The target is Immunity protein 50 from Pseudomonas, possibly a single domain of it: MQFRDFVFGHIEVEVEGRAYDLHNFYAASAINYVALERTLTLRFTRHPEDWVPPEEARQITVTFHEVSYFRAEGRDPDLAEDDCVLHAIGTVEPDAETESFYLSDNIPADQHLVVCFASGLTLRIQAEEARCEIDF

The starting design is a 79-residue minibinder: SLRDELERFIEILERIAKTKFGDDYLDYFPDLKDLPDIEDAIVDSNSEDAYDRLEEIAEDIEDEIPGIDLESEVELLRR

A model of the two together, with the target as the first chain:
Amino acid sequence: MQFRDFVFGHIEVEVEGRAYDLHNFYAASAINYVALERTLTLRFTRHPEDWVPPEEARQITVTFHEVSYFRAEGRDPDLAEDDCVLHAIGTVEPDAETESFYLSDNIPADQHLVVCFASGLTLRIQAEEARCEIDF
Amino acid sequence: SLRDELERFIEILERIAKTKFGDDYLDYFPDLKDLPDIEDAIVDSNSEDAYDRLEEIAEDIEDEIPGIDLESEVELLRR
């Protein structure tokens, strides 16, 4: 998967040298797959709390194009309200178990991206490319 | 690198504290002054005591800011 002009950290995206902490300052407000376009969108919306720095963006959108693998699994029903809390981002070999994911500075094109939420909801994604839009 | 990740986390702790409590945020969280030494102890020696101190500082902020979760970030750094 090609990350166009951005990188993932464990809980963040880095765009043009600036890190955006998706765990602390944003809520995952949407997970949207458009089957006809094979496009997956993750939307993160700034928390309205007064401890969130004012220089944070209003919204961060990660869009995956030409999705070839998409799986969502593993939610604890007692924690469903925590689907909006990003916990960790990593990668995993296509044939490996999701729980063995790790962060790599150089993500091979054939690896799956893993996105874990505090509820246990876990997305496993492969696509041709991903883009990140920062909206202030 | 671990040092880069720690520096980002330290910056986040300070930005949160300053945003909530203003320019005098160190009066509320004096132990934030220790973070450069804690970073060095983690990076240079993988000090478990330094990770415990980082976690205690994160907990101090959590105690004053309901709904925030900083401790899970410390656990990711230990990984």
């Amino acid at each position: 998967m090609q990350f166009r002009d951005f990188v993932f950290g464990h809980i963040e995206v880095e765009v043009e040298g600036r890190a955006y902490d998706l765990h602390n300052f944003y809520a995952a407000s949407a997970i949207n797959y458009v089957a006809l376009e094979r496009t997956l969108t993750l939307r993160f919306t700034r928390h309205p709390e007064d401890w969130v720095p004012p220089e944070e963006a209003r919204q961060i959108t990660v869009t995956f194009h030409e999705v070839s693998y998409f799986r969502a699994e593993g939610r604890d029903p007692d924690l469903a309200e925590d689907d909006c809390v990003l916990h960790a981002i990593g990668t995993v070999e296509p044939d490996a178990e999701t729980e063995s994911f790790y962060l790599s500075d150089n993500i091979p094109a054939d690896q799956h991206l893993v996105v874990c939420f505090a509820s246990g909801l876990t997305l496993r994604i492969q696509a041709e490319e991903a883009r990140c839009e920062i909206d202030f | 690198s671990l040092r880069d990740e720690l520096e980002r986390f330290i910056e986040i702790l300070e930005r949160i504290a300053k945003t909530k409590f203003g320019d005098d945020y160190l009066d509320y969280f004096p132990d934030l002054k220790d973070l450069p030494d804690i970073e060095d102890a983690i990076v240079d020696s993988n000090s478990e005591d330094a990770y415990d101190r980082l976690e205690e500082i994160a907990e101090d902020i959590e105690d004053e800011i309901p709904g925030i979760d900083l401790e899970s970030e410390v656990e990711l750094l230990r990984r």

The site spans strands and loops of the target. Binder helix 1 runs from the target's acidic Glu12, Glu14 and Asp21, across Phe25, to a loop bearing Asp50, Trp51 and Pro53. Binder helix 4 and the loop before it meet target His23, Asn24 and Ala88, among others. All structures and outcomes here are predicted, not measured. Each trial makes one edit to the parent sequence, the best design so far, and is compared with it.

## Trial 1: R15K

R15K, in helix 1, leaves predicted binding about unchanged and is not kept. Binder Arg15 rests on target Pro53 and forms a salt bridge with Glu56, but also lies near the target's positive Arg18. Lysine keeps the proline contact while giving up both the attraction and the repulsion, which may roughly cancel.

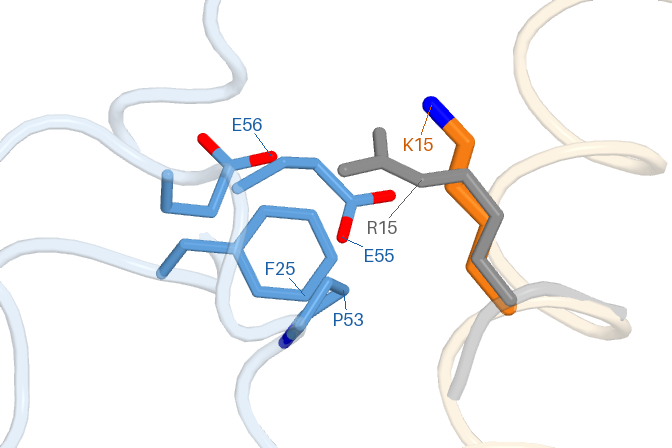
R15K, with the old side chain in gray, the new one in orange, and target Phe25, Pro53, Glu55 and Glu56 in blue. In every panel, a dashed line is a polar contact in that particular model; only those that persist from model to model count as bonds in the text.

## Trial 2: I16W

The helix 1 edit I16W is strongly disfavored by the calculation. Binder Ile16 sits against the rings of target Phe25 and Trp51, whereas the tryptophan variant cannot be placed reliably on the target. The indole is probably too bulky for that space.

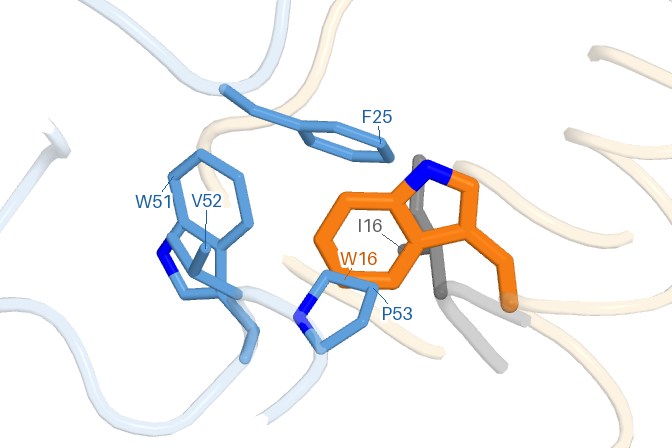
I16W beside target Phe25, Trp51, Val52 and Pro53.

## Trial 3: K20S

With K20S, further along helix 1, predicted binding is reduced. Binder Lys20 lies against target Asp50 and Trp51 and pairs its charge with the aspartate. Serine yields no dependable model of the complex, plausibly because it has neither the reach nor the charge.

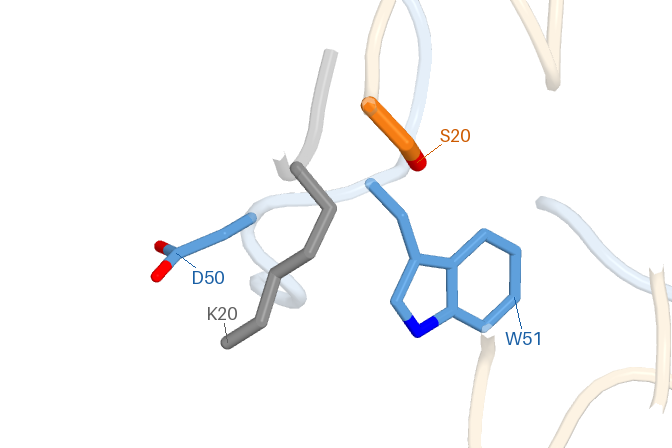
K20S with target Asp50 and Trp51.

## Trial 4: E73R

E73R, in helix 4, ranks lower than the parent sequence. Binder Glu73 touches target Ile11 and hydrogen-bonds to Asn24, close to the like-charged Asp21. Arginine forms salt bridges with target Glu12 and Asp21 but drops the Asn24 bond. Elsewhere, binder Asp69 gains a hydrogen bond to target His23 as binder Ser72 loses one, and binder Ile16 and Lys20 lose their packing on target Trp51 and Asp50, respectively. Fitting the long side chain may cost more than its charge pairs return.

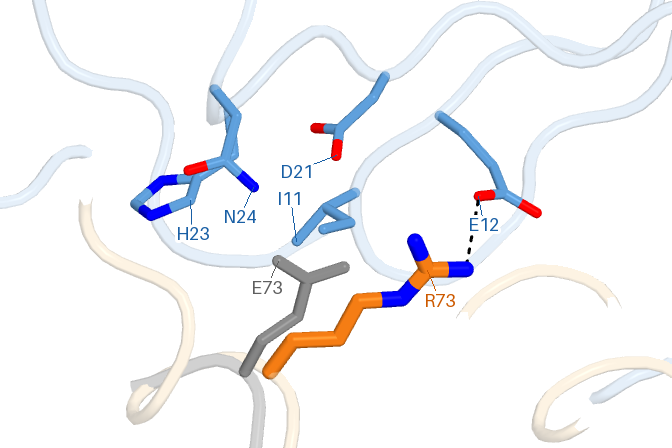
E73R among target Ile11, Glu12, Asp21, His23 and Asn24.

## Trial 5: I12V

I12V, in helix 1, improves predicted binding and is carried forward. Valine, one carbon smaller, still covers target Asp21 and Phe25, and binder Glu73 now touches target His23. The smaller side chain may let the helices settle more comfortably, though its own contacts do not explain the gain.

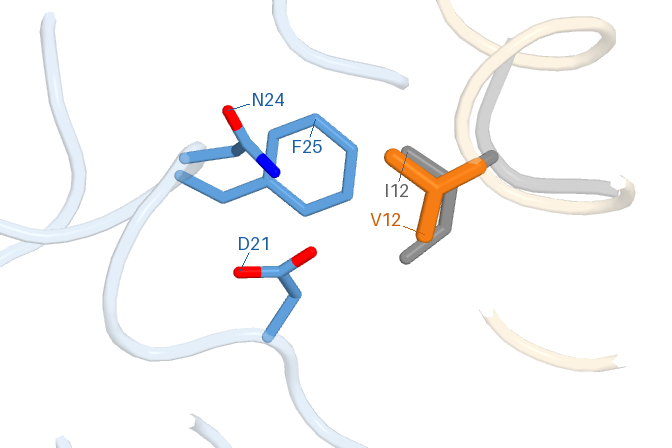
I12V next to target Asp21, Asn24 and Phe25.

## Trial 6: R53E

The charge reversal R53E, in helix 3, is predicted to be harmless but brings no clear gain, so the parent sequence stays. Neither side chain makes lasting contact with the target, which probably explains the tolerance.

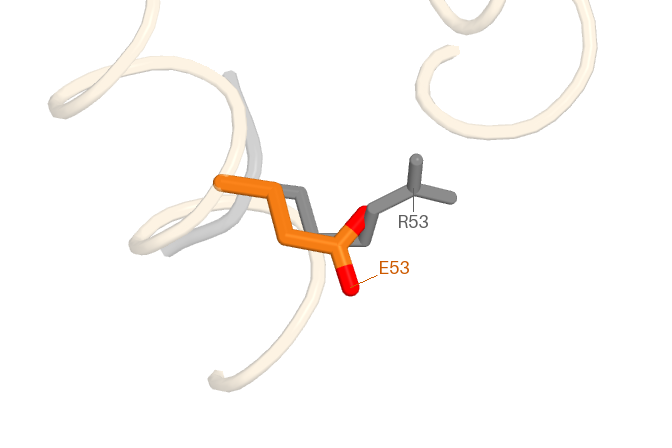
R53E, with no target residue near enough to draw.

## Trial 7: L76D

The calculation disfavors L76D, in helix 4. Binder Leu76 makes a nonpolar contact with target Ala88, while aspartate only grazes target His87. A short, charged side chain seems a poor substitute for that hydrophobic packing.

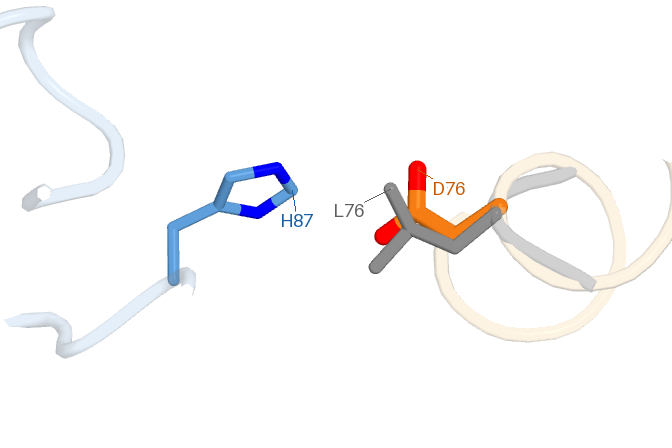
L76D near target His87, with the old binder overlaid on the new pose.

## Trial 8: T19R

Predicted binding is sharply reduced by T19R, in helix 1. Binder Thr19 nestles against target Trp51 and Pro53, and with arginine no trustworthy binding arrangement emerges. These rings likely leave little room for a long, charged side chain.

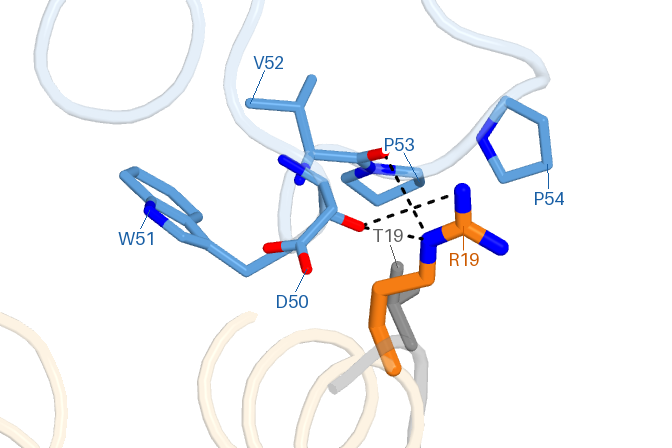
T19R against the target loop from Asp50 to Pro54.

## Trial 9: T19W

T19W, at the same position, ranks far lower than the parent sequence. Threonine's fit against target Trp51 and Pro53 again gives way to an uncertain complex. Since an aromatic and a charged replacement fare alike, size is the likely common problem.

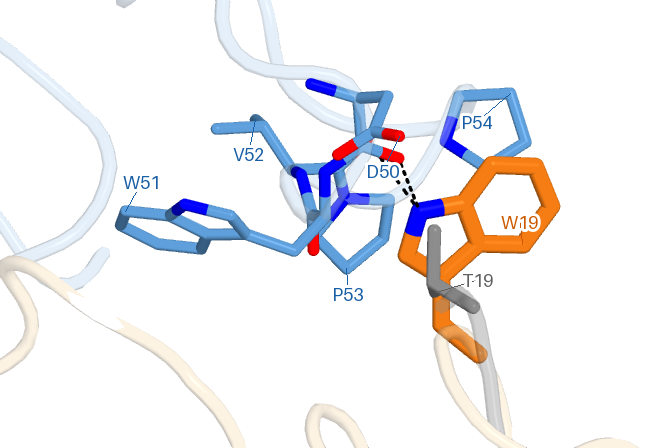
T19W with target Asp50, Trp51, Val52, Pro53 and Pro54.

## Trial 10: I16F

I16F is predicted to be very harmful. Phenylalanine might in principle stack with target Phe25 and Trp51, which binder Ile16 contacts, but the calculation finds no convincing placement for the binder. Together with I16W, this suggests a space suited to a compact aliphatic group.

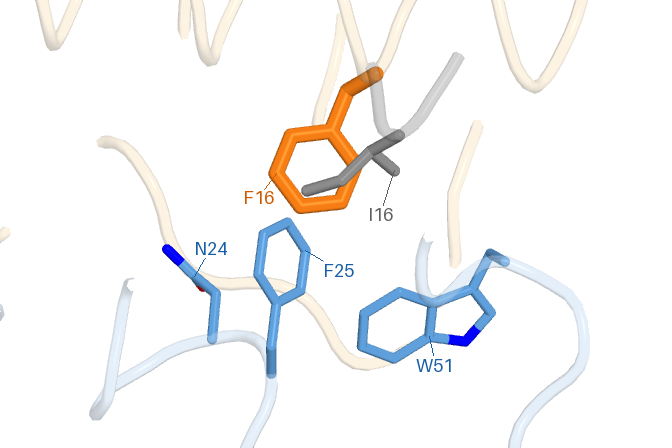
I16F beside target Asn24, Phe25 and Trp51.

## Trial 11: E73N

E73N is favored by the calculation and joins I12V in the parent sequence. Asparagine keeps the hydrogen bond to target Asn24 and removes the negative charge near Asp21, at the price of packing on target Ile11 and His23. Set beside E73R, this suggests that relieving the repulsion helps when the Asn24 bond survives.

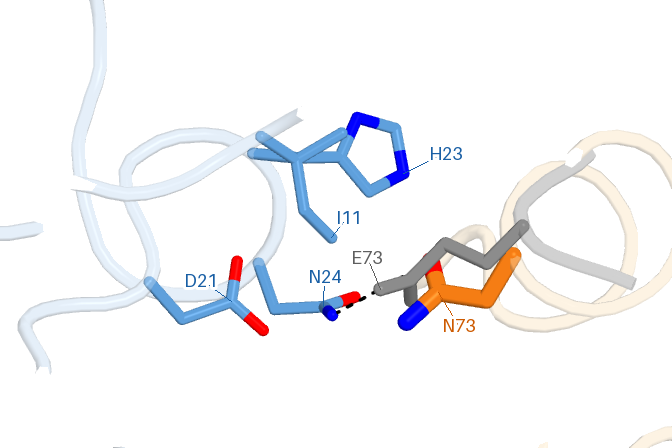
E73N among target Ile11, Asp21, His23 and Asn24.

## Trial 12: K20N

K20N greatly reduces predicted binding. Asparagine is neutral and shorter than lysine, so it presumably cannot replace the salt bridge to target Asp50 or the packing along Trp51. The modelled complex is too uncertain to show its contacts.

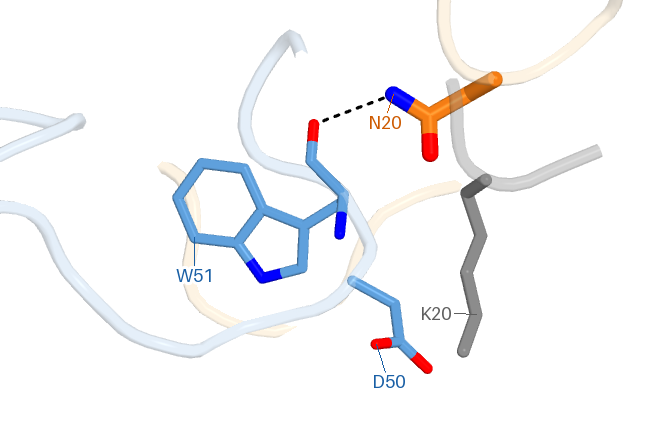
K20N near target Asp50 and Trp51.

## Trial 13: D69Y

D69Y, in the loop before helix 4, ranks lower. Like aspartate, tyrosine leans on target His23 and keeps a backbone hydrogen bond with it. It also reaches target Val85, and binder Ser72 gains a hydrogen bond to His23. These added contacts do not account for the decline.

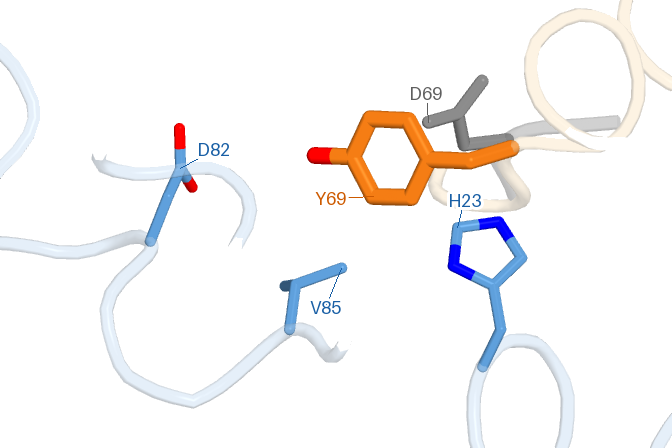
D69Y with target His23, Asp82 and Val85.

## Trial 14: E5R

E5R, early in helix 1, is predicted to be helpful and enters the parent sequence. Both side chains lie against target His10, but glutamate puts a negative charge near target Asp105, where arginine forms a salt bridge. Turning repulsion into attraction is the likely source of the gain.

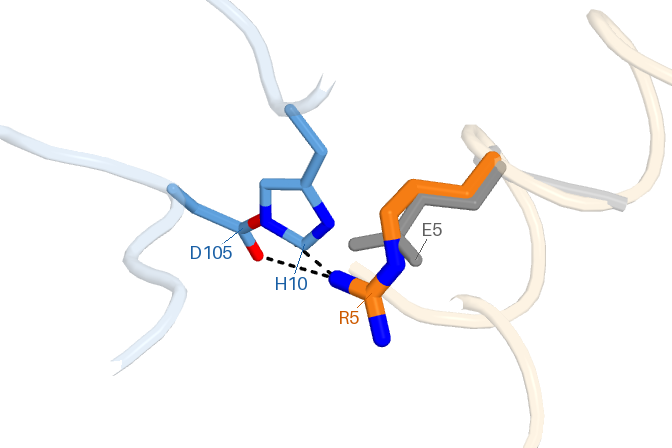
E5R beside target His10 and Asp105.

## Trial 15: S1G

With S1G, at the binder's N-terminus, predicted binding is essentially unchanged, and serine stays. Its backbone hydrogen bond with target Asp105 fades to a glancing contact with glycine. A bond at a potentially mobile chain end may be worth little.

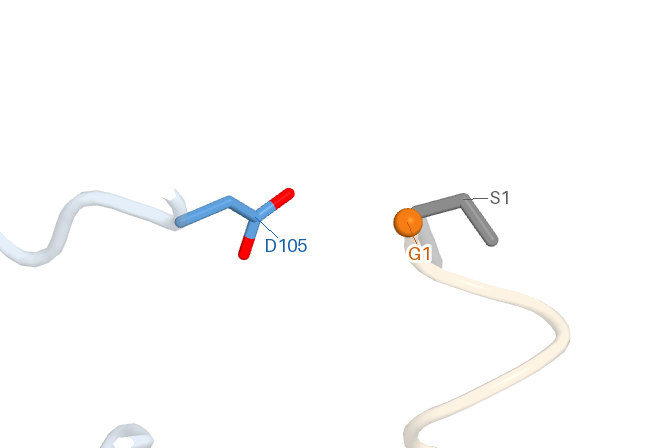
S1G near target Asp105.

## Trial 16: K20Y

The calculation strongly disfavors K20Y. Tyrosine preserves the packing on target Asp50 and Trp51 but cannot form the salt bridge. Farther away, binder Arg5 loses its bridge to target Asp105 and binder Leu76 leaves target Leu103, while binder Arg79 gains packing on target Phe101. All the replacements tried for Lys20 remove its positive charge, which points to that charge as important.

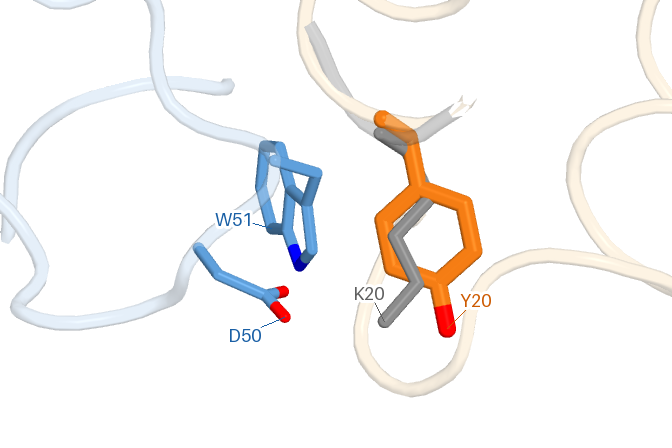
K20Y against target Asp50 and Trp51.

## Trial 17: V12Q

V12Q ranks far below the parent sequence. Glutamine retains valine's contact with target Phe25 but not with Asp21, and binder Leu76 comes off target Ala88. New hydrogen bonds, from binder Asp69 to target His23 and Asn24 and from binder Asn73 to target Asp21, do not compensate. A longer, polar side chain here may shift how the binder sits.

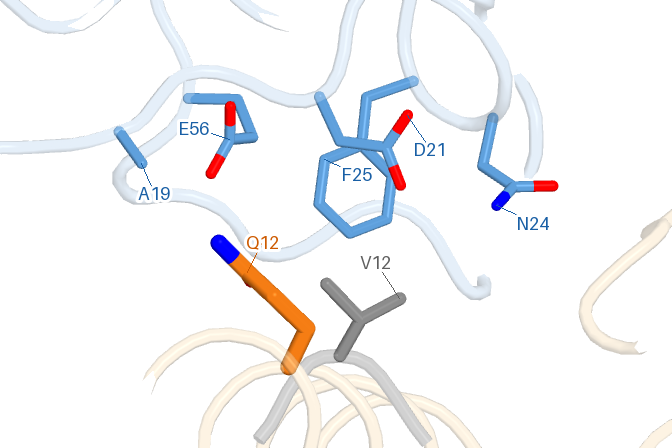
V12Q among target Ala19, Asp21, Asn24, Phe25 and Glu56.

## Trial 18: V12I

V12I restores the starting residue, and predicted binding is greatly reduced. Isoleucine touches target Ala19 as well as Asp21 and Phe25, and binder Arg8, Arg15 and Thr19 gain contacts with target Glu14, Ala19 and Pro54, respectively. However, binder Ile16 loses its packing on target Trp51, as does binder Lys20 on target Asp50. The extra carbon may tilt helix 1 out of its best fit. The gap is larger than in trial 5, perhaps because positions 5 and 73 have since changed.

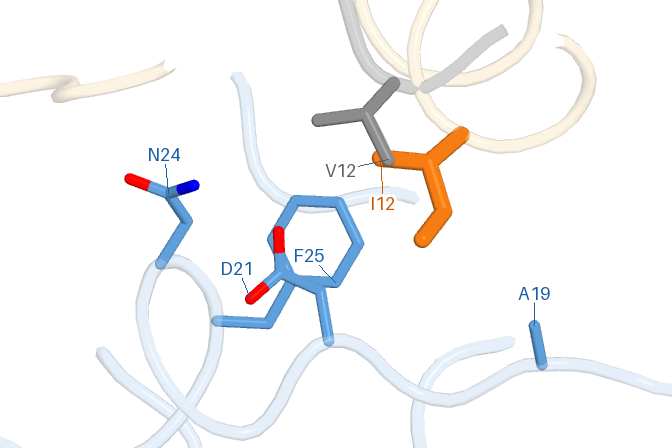
V12I next to target Ala19, Asp21, Asn24 and Phe25.

## The final design

The best design combines E5R, I12V and E73N, has a confidently predicted interface, and ranks far higher than the start: SLRDRLERFIEVLERIAKTKFGDDYLDYFPDLKDLPDIEDAIVDSNSEDAYDRLEEIAEDIEDEIPGIDLESNVELLRR

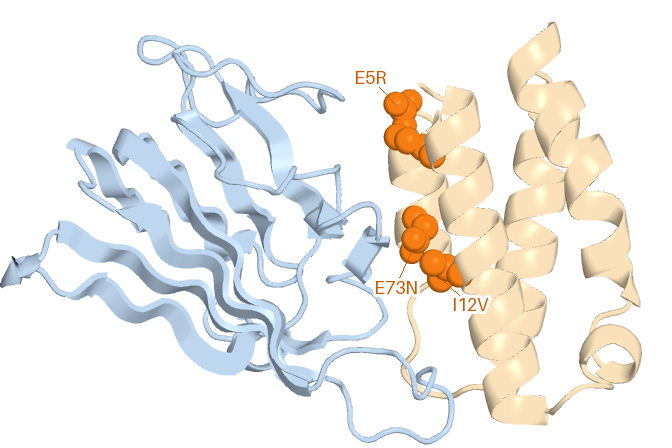
The whole final complex, with the target in pale blue, the binder in pale orange, and side chains that differ from the start as orange spheres.

## What this target wants

The predictions favor compact side chains where helix 1 crosses target Phe25, Trp51 and Pro53: valine at binder position 12, isoleucine at 16 and threonine at 19. Every larger residue tried at these positions is disfavored. On either side they favor positive charge, with binder Arg5 facing target Asp105 and binder Lys20 facing target Asp50. Binder Arg8 pairs with target Glu12 and Glu14, and binder Ile65 and Ile68 rest on Trp51, although no trial tests them.

Around helix 4, the calculation prefers a short, neutral hydrogen-bonding residue at binder position 73 for target Asn24, hydrophobic Leu76 for target Ala88 and Leu103, and aspartate over tyrosine at 69. Binder positions 1, 15 and 53 tolerate the edits tried. The predictions argue against crowding the middle of helix 1, neutralizing Lys20, putting an acid at 76, or accepting extra contacts at the expense of packing on the target's Asp50 and Trp51.